# Minibinder variants against a Eubacteriales 8-oxo-dGTP diphosphatase

Target sequence: MKHYYVTAAILINNGEILCMQRGPSKYEYVAYKYEFPGGKVEESESLEGCLQRELKEEMGIVVEIMPEQFFMTVEHSYPDFAITMHTYICPVNTREFIMHEHKDFKWLPKEKISVLDWADADKPIVESLLKSEVV

Starting binder, 82 residues: MTKIEAVEEIIKEVEEKYKGKKVTLNEVIRIAAAMSKESARAMLAFRIWLLGKGIPISNKEITSEEMLEILKEFLEDLKAKQ

Folding the sequences together gives this model.
């Protein structure tokens, strides 16, 4: 089974969390689901460096990500692949970004994020955010 | 060390080393984050708190006295949540 190592950002602005909707996928279980933005870790990258690169490339967001921003790791097995996803809390000064790949987005307070149809791997992150003092 | 204790140490650091000087939020956050793992976690919480107050995290210079007022307000809010 293919195993992907990914990073993802919990972007926070003014007490709200950025939730992004995936577009179409050959994997129905993730198609059009909500997720936290990020990407696959490349050879010889740090997790923080990977996330900085992915946010810049995919969204035009320039941020510095420190190890202490780490939130949690999720390990999840889908029918066709498994992932290990490392997440980081990323406070940002602005809500401006470029949306290249995602279909839609929402900025929501933590109390409202659970109403979205999240990809299964992202659900533990949503549950943990509801219990945290993050916002 | 608690988050409250970490913020108290950061306040003392600013008082001792930056008295009478101009600083920025970015500078103080970076300096404090280097002090300890606990201080780094406290500074993440501080960044989130600042944005919730509508205070942008920037390189705008302020006096160390103004910085201390902001840090002390954060400390008070942390204590109120215990």
């Amino acid at each position: 089974m293919k195993h992907y190592y990914v990073t993802a950002a919990i972007l926070i602005n003014n007490g709200e969390i950025l939730c992004m909707q995936r577009g179409p996928s050959k994997y129905e279980y993730v198609a059009y689901k909500y997720e936290f933005p990020g990407g696959k870790v490349e050879e010889s990258e740090s997790l923080e460096g990977c996330l900085q690169r992915e946010l810049k490339e995919e969204m035009g967001i320039v941020v510095e990500i420190m190890p202490e921003q780490f939130f949690m790791t999720v390990e999840h097995s889908y029918p066709d692949f498994a992932i290990t996803m490392h997440t980081y809390i990323c406070p940002v000064n602005t809500r401006e970004f470029i949306m290249h790949e995602h279909k839609d987005f929402k900025w929501l307070p933590k109390e409202k994020i659970s109403v979205l149809d999240w990809a299964d791997a992202d659900k533990p992150i949503v549950e943990s955010l509801l219990k945290s003092e993050v916002v | 060390m608690t988050k409250i204790e970490a913020v108290e140490e950061i306040i003392k650091e600013v008082e001792e080393k930056y008295k009478g000087k101009k600083v920025t939020l970015n500078e103080v956050i970076r300096i404090a984050a280097a002090m300890s793992k606990e201080s780094a976690r406290a500074m993440l919480a501080f960044r989130i708190w600042l944005l919730g107050k509508g205070i942008p995290i920037s390189n705008k210079e302020i006096t160390s006295e103004e910085m201390l007022e902001i840090l002390k307000e954060f400390l008070e809010d942390l204590k109120a949540k215990q």

The site on this 8-oxo-dGTP diphosphatase includes helical Pro67, Glu68 and Gln69, strand residues Ile12, Phe71, Ile89 and Pro91, and loop residues such as Glu64, Met66, Asn93 and Val134. The starting binder meets it through Ala40, Leu44, Arg47, Ile48 and Leu51 of helix 3, and Ile57 in a loop.

All structures and outcomes come from prediction, with nothing measured. Each variant is compared with the reference, the best design so far, which changes only when a variant outranks it.

## 1. Position 48

Changing binder isoleucine 48 to valine improves the modelled interface. This helix 3 residue keeps target Val134 and trades Pro91 for Ile12, so the shorter branched chain may fit this nonpolar patch more comfortably. Val48 enters the reference.

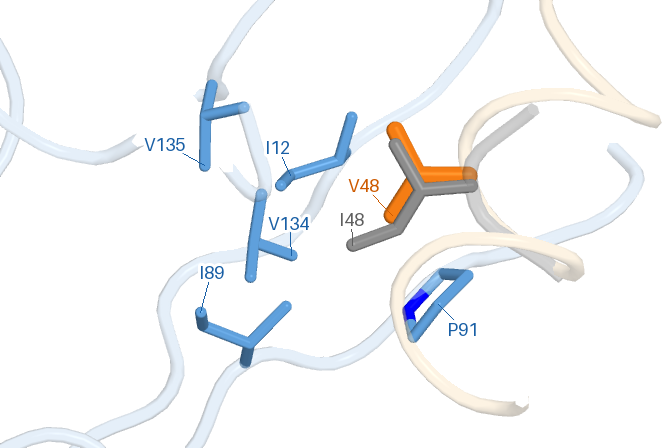
Isoleucine 48 to valine near Ile12, Pro91 and Val134, with the old side chain gray, the new one orange and target residues blue. Each close-up shows one of several predicted models, with close polar atoms joined by dashes; some don't hold up in repeat predictions, and the text doesn't count them.

## 2. Position 44

With leucine 44 to isoleucine, the variant ranks far lower. Leu44 lies against target Gln69, Ile89, Pro91 and Val134, whereas Ile44 yields no reliable pose. Branching nearer the backbone may fit poorly in this arrangement.

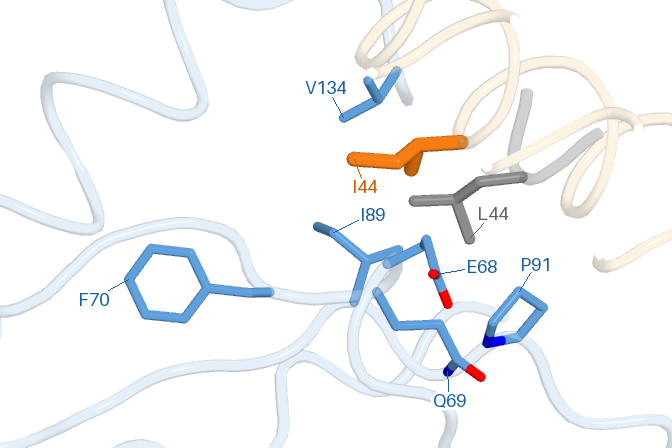
Leucine 44 to isoleucine beside target Gln69, Ile89, Pro91 and Val134.

## 3. Position 41

Arginine 41 to glutamine, in helix 3, is disfavored by the calculation. The arginine has no persistent partner, while glutamine hydrogen-bonds to the backbone of target Glu68. The contacts do not explain the decline.

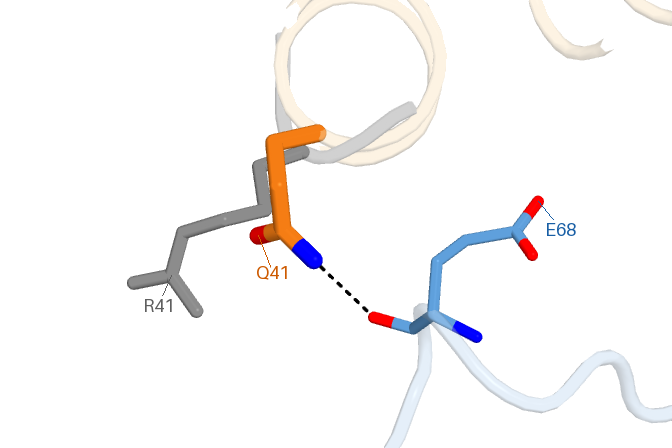
Arginine 41 to glutamine beside target Glu68.

## 4. Positions 3, 26, 44 and 51

This variant combines lysine 3 to leucine, asparagine 26 to arginine, leucine 44 to isoleucine and leucine 51 to valine, and it ranks higher. In helix 1, Leu3 replaces a salt bridge to target Glu133 with packing. In helix 2, previously unengaged position 26 now bridges to target Glu64. Ile44 holds only target Ile89 and Val134, while Val51 retains Pro91, Val92 and Asn93.

The pose shifts: binder Ala45 gains Val134, and binder Ala40 and Ile57 lose their contacts. The shift may explain why Ile44 is now tolerated, but no single replacement can take the credit. All four carry forward.

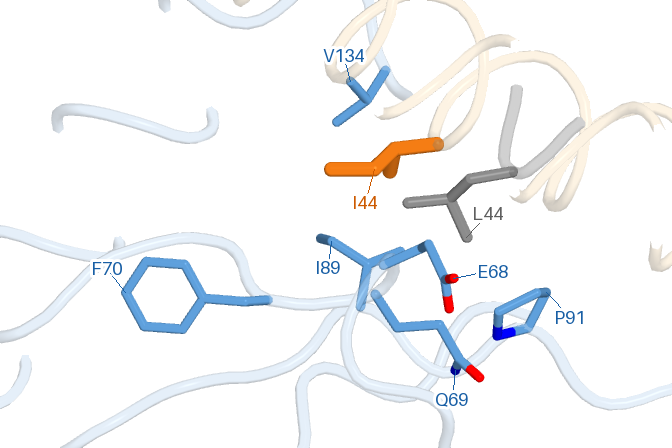
Leucine 44 to isoleucine near target Ile89 and Val134.

## 5. Position 33

The modelled interface deteriorates sharply with alanine 33 to phenylalanine. The helix 2 alanine rests against target Glu68, and the variant has no dependable pose. There is probably too little room for a ring.

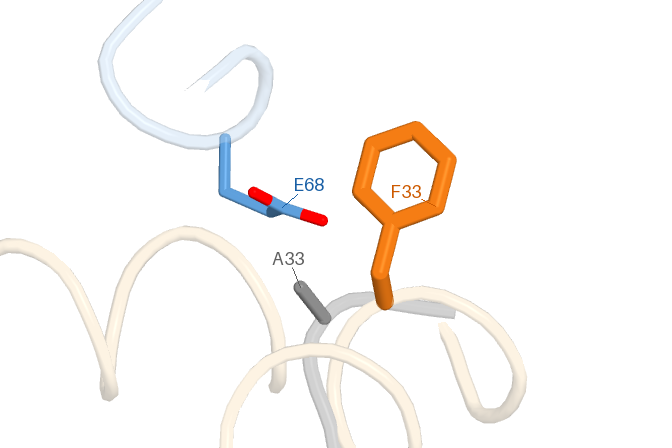
Alanine 33 to phenylalanine beside target Glu68.

## 6. Position 58

Serine 58 to lysine is far inferior by the score. The loop serine makes no lasting target contact, and with lysine the complex cannot be placed confidently. The contacts offer no reason.

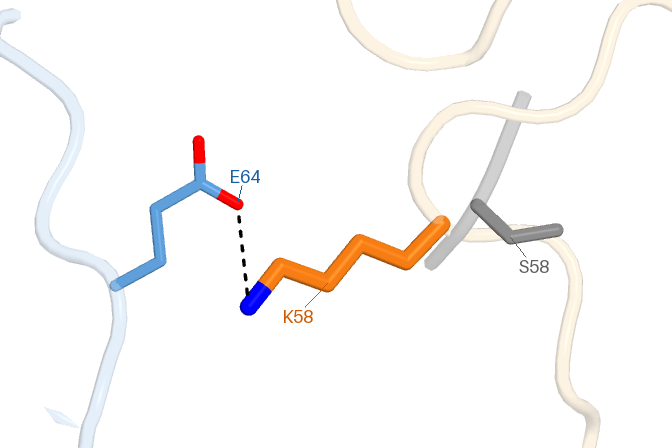
Serine 58 to lysine near target Glu64.

## 7. Position 40

Alanine 40 to lysine ranks much lower. The alanine has no steady partner in this pose, and lysine only grazes target Glu68 and Phe70. It may bring a charge to the interface without pairing it.

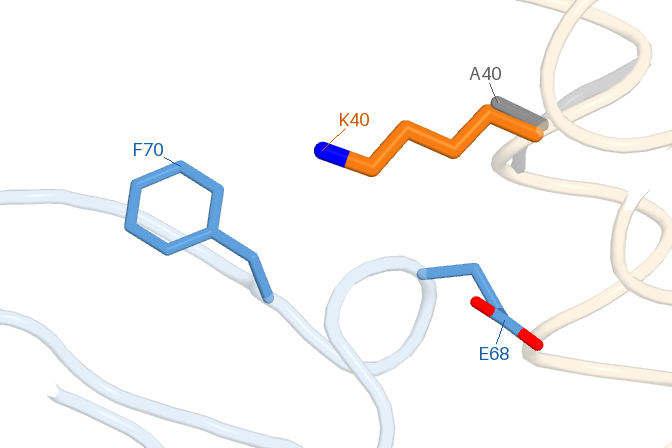
Alanine 40 to lysine near target Glu68 and Phe70.

## 8. Position 47

Arginine 47 to phenylalanine improves the modelled interface greatly. The ring keeps arginine's packing on target Gln69 and Pro91 and adds Met66, which binder Arg26 now also touches. An aromatic face plausibly suits methionine and proline better than a charged chain does. Phe47 joins the reference.

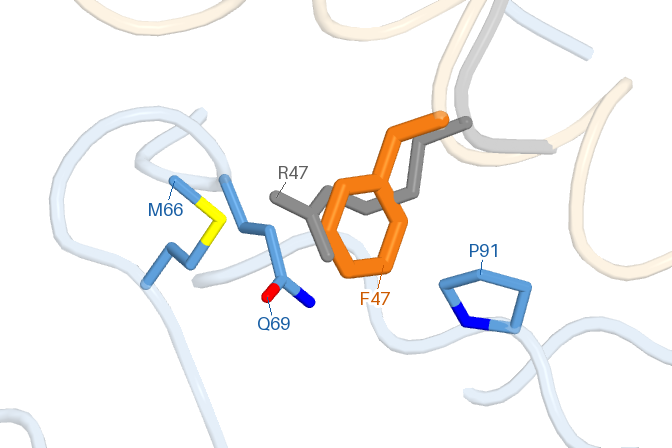
Arginine 47 to phenylalanine among target Met66, Gln69 and Pro91.

## 9. Position 51

Valine 51 to leucine is strongly disfavored. Both touch target Pro91 and Val92, but binder Phe47 loses Met66 and Gln69, and binder Arg30 loses Glu68. The longer chain may unseat the ring, a cost that new contacts from binder Ile44 and Ile57 do not appear to offset.

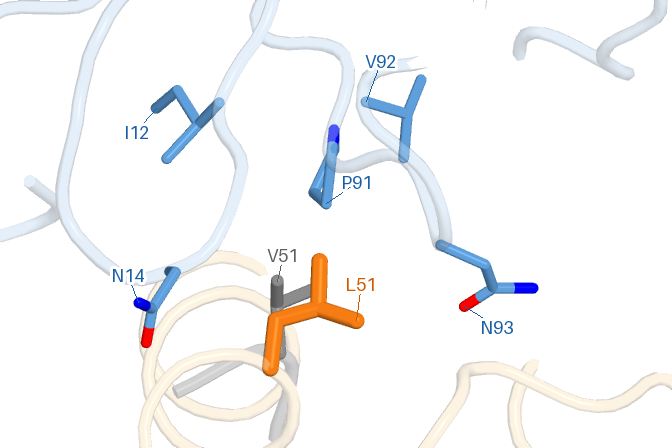
Valine 51 to leucine near target Pro91, Val92 and Asn93, with the old binder laid onto the new pose.

## 10. Position 40

Alanine 40 to lysine, now alongside Phe47, ranks lower. Lysine again only brushes target Glu68 and Phe70, and binder Ala33 loses Glu68. A nearby acid evidently does not guarantee a salt bridge.

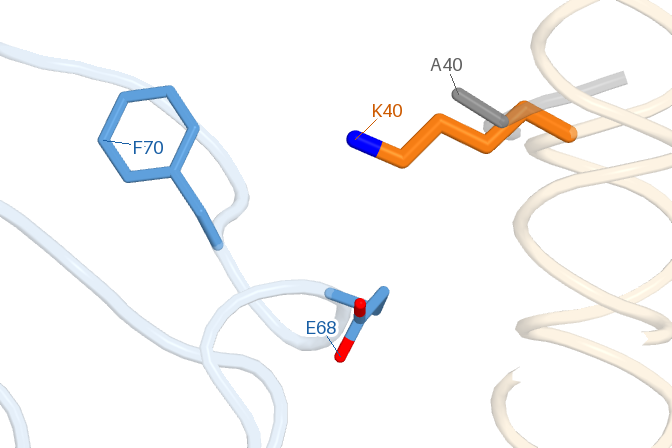
Alanine 40 to lysine beside target Glu68 and Phe70.

## 11. Positions 26 and 48

With arginine 26 to methionine and valine 48 to leucine, the modelled interface deteriorates severely. No credible pose remains. Methionine cannot reproduce the salt bridge to target Glu64, and leucine may crowd target Ile12 and Pro91, where valine sits. Either could be responsible.

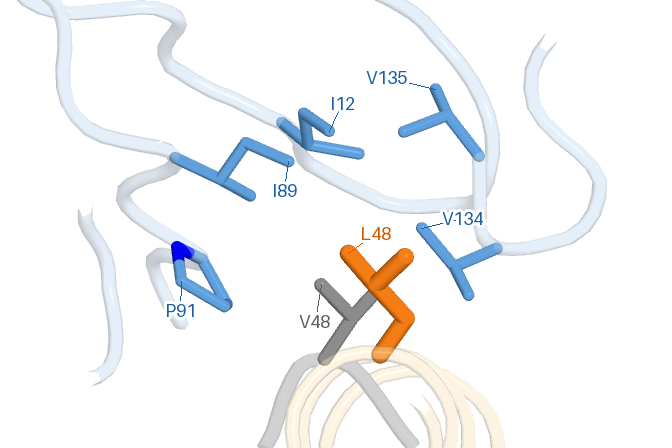
Valine 48 to leucine near target Ile12, Pro91 and Val134.

## 12. Positions 41 and 44

Arginine 41 to phenylalanine plus isoleucine 44 to phenylalanine is far inferior by the score. Phe41 meets target Ser132, where arginine skims Phe71 and Val134. Phe44 adds target Gln69, Phe70 and Phe71 to its partners. However, binder Arg26 leaves Glu64 and Met66 for Glu68, which binder Arg30 loses. The added bulk may displace helix 2.

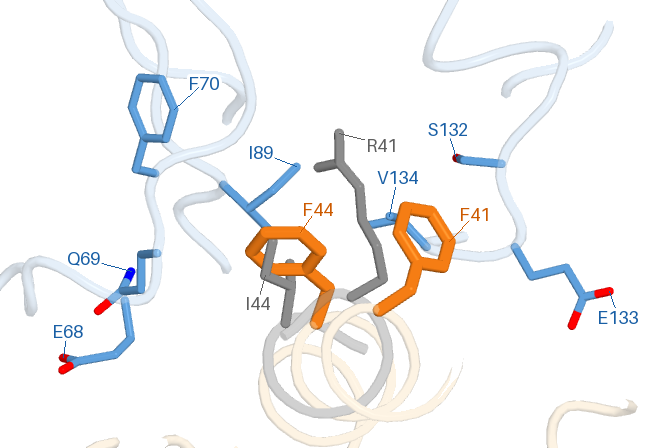
Arginine 41 and isoleucine 44, each to phenylalanine, near target Phe70, Ile89, Ser132 and Val134.

## 13. Positions 3, 26, 41 and 51

The calculation disfavors the combination of leucine 3 to valine, arginine 26 to lysine, arginine 41 to leucine and valine 51 to leucine. Val3 adds a backbone hydrogen bond to target Glu133, Lys26 preserves arginine's contacts, and Leu41 hardly reaches the target. Leu51 keeps target Pro91 and Val92, but binder Phe47 loses Met66 and Gln69 as in variant 9, making Leu51 a likely contributor.

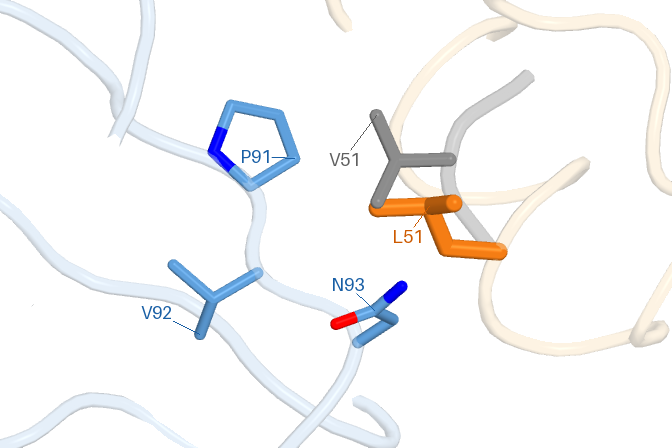
Valine 51 to leucine beside target Pro91, Val92 and Asn93.

## 14. Positions 30 and 44

Arginine 30 to serine with isoleucine 44 to glutamate ranks far lower. The binder finds no convincing placement. Serine is probably too short for arginine's contact with target Glu68, and glutamate would put a charge against nonpolar target Ile89 and Val134. Their effects cannot be separated.

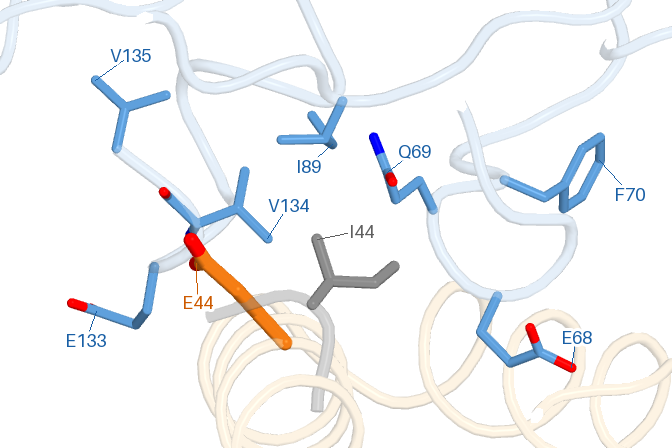
Isoleucine 44 to glutamate near target Glu68, Ile89 and Val134.

## 15. Positions 3, 29, 44 and 47

Leucine 3 to lysine, isoleucine 29 to serine, isoleucine 44 to tyrosine and phenylalanine 47 to tyrosine are together heavily disfavored. Lys3 loosens from target Glu133, Ser29 gives up Met66, and Tyr47 gives up Pro91. Tyr44 adds target Phe71 and a hydrogen bond to the Phe70 backbone, but binder Arg26 loses its Glu64 bridge. The scattered losses may outweigh the gains.

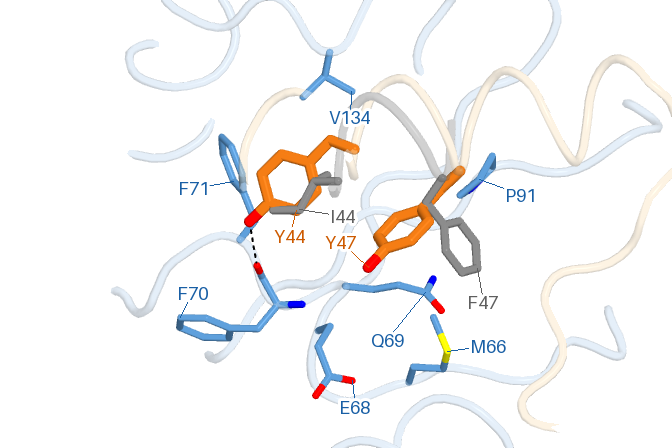
Isoleucine 44 and phenylalanine 47, each to tyrosine, near target Met66, Phe70, Phe71 and Pro91.

## 16. Position 42

Alanine 42 to valine is inferior by the score. Neither residue steadily contacts the target, yet binder Val48 loses Pro91 and binder Arg30 loses Glu68. The effect seems indirect, perhaps through valine's lower helix propensity.

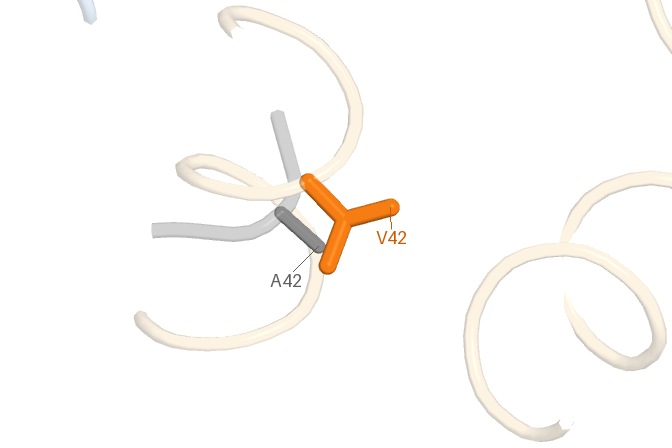
Alanine 42 to valine, with no target residue close enough to draw.

## 17. Position 48

The modelled interface deteriorates with valine 48 to alanine. Packing on target Ile12 and Pro91 fades to a light touch, and binder Phe47 loses Met66 and Gln69. Alanine seems too small to fill the space.

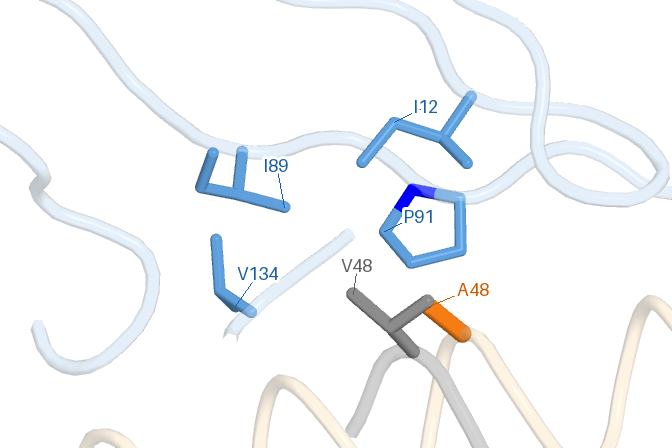
Valine 48 to alanine near target Ile12, Pro91 and Val134.

## 18. Positions 29 and 58

Isoleucine 29 to methionine with serine 58 to lysine is favored by the calculation. Met29 keeps target Glu68 and releases Met66. Lys58, unlike serine, packs on Met66 and hydrogen-bonds to the target Glu64 backbone. Binder Asn59 also bonds to Glu64, while binder Arg26 leaves it to join Arg30 in salt bridges with Glu68.

Lys58 alone ranks far lower in variant 6, so its fit probably depends on Met29, Phe47 or both. The pair enters the reference.

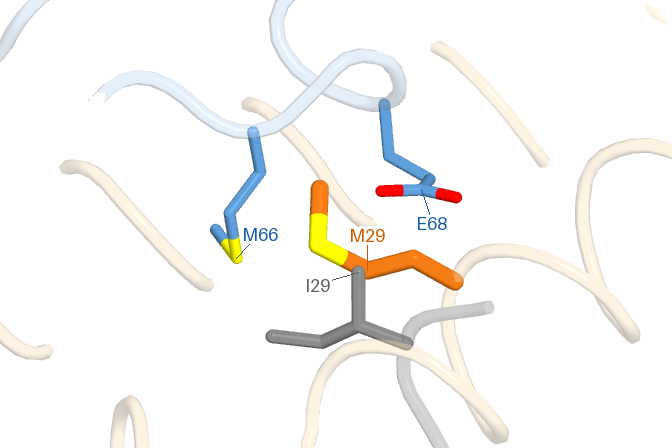
Isoleucine 29 to methionine beside target Met66 and Glu68.

## 19. Positions 29 and 45

Methionine 29 to leucine with alanine 45 to glutamate ranks far lower. Leu29 adds target Met66 to its Glu68 contact. Glu45 keeps alanine's packing on target Val134, hydrogen-bonds to its backbone and reaches Glu133. Repulsion between the two glutamates is plausible, though neither replacement is tested alone.

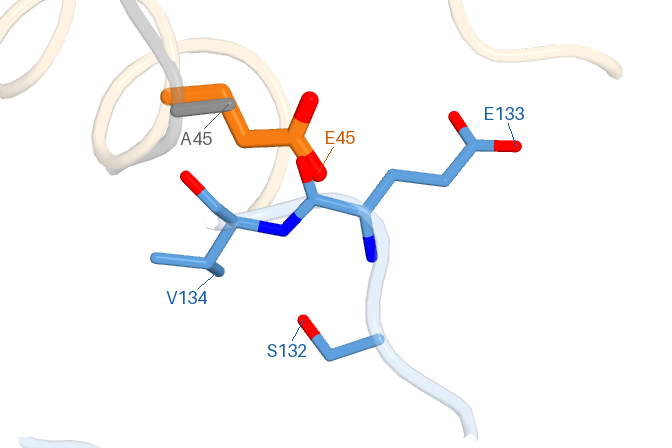
Alanine 45 to glutamate near target Ser132, Glu133 and Val134.

## Final design and what the target wants

Variant 18 is the overall best, ranking far above the start with a confidently predicted interface.

Final sequence: MTLIEAVEEIIKEVEEKYKGKKVTLREVMRIAAAMSKESARAMIAFFVWLVGKGIPIKNKEITSEEMLEILKEFLEDLKAKQ

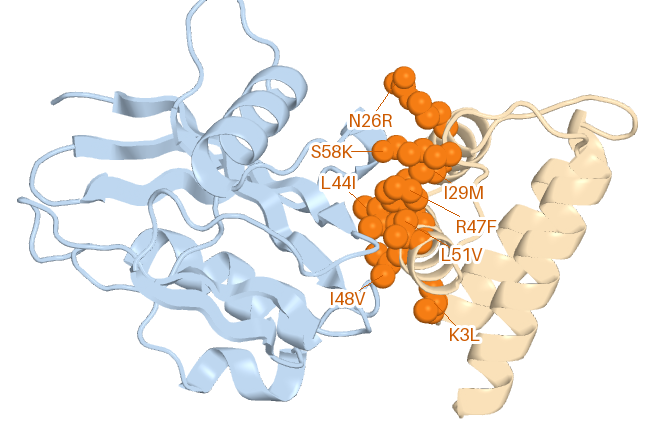
The final complex, with the target pale blue, the binder pale orange and side chains that differ from the start as orange spheres.

The predictions favor a closely fitted nonpolar face on binder helix 3. Phe47, spanning target Met66, Gln69 and Pro91, is the largest gain from a single replacement. Beside it, Val48 covers target Ile12 and Pro91, outranking both isoleucine and alanine. Val51 meets target Pro91, Val92 and Asn93, and is preferred to leucine in the final pose. Position 44 appears to need a medium aliphatic chain against target Ile89 and Val134, with isoleucine accepted only alongside other replacements.

Around this face, the favored design pairs binder Arg26 and Arg30 with target Glu68, which Met29 also touches, and binder Lys58 and Asn59 with target Glu64. Binder Leu3 rests on target Glu133, and binder Arg41 on target Phe71. These contacts are supported mainly as a set.

The calculation favors keeping alanine at binder positions 33, 40 and 42. Combinations that put a ring at 44, or glutamate at 44 or 45, are also disfavored. Extra contacts or hydrogen bonds often accompany a lower rank, so each is best judged by whether the rest of the modelled interface stays in place.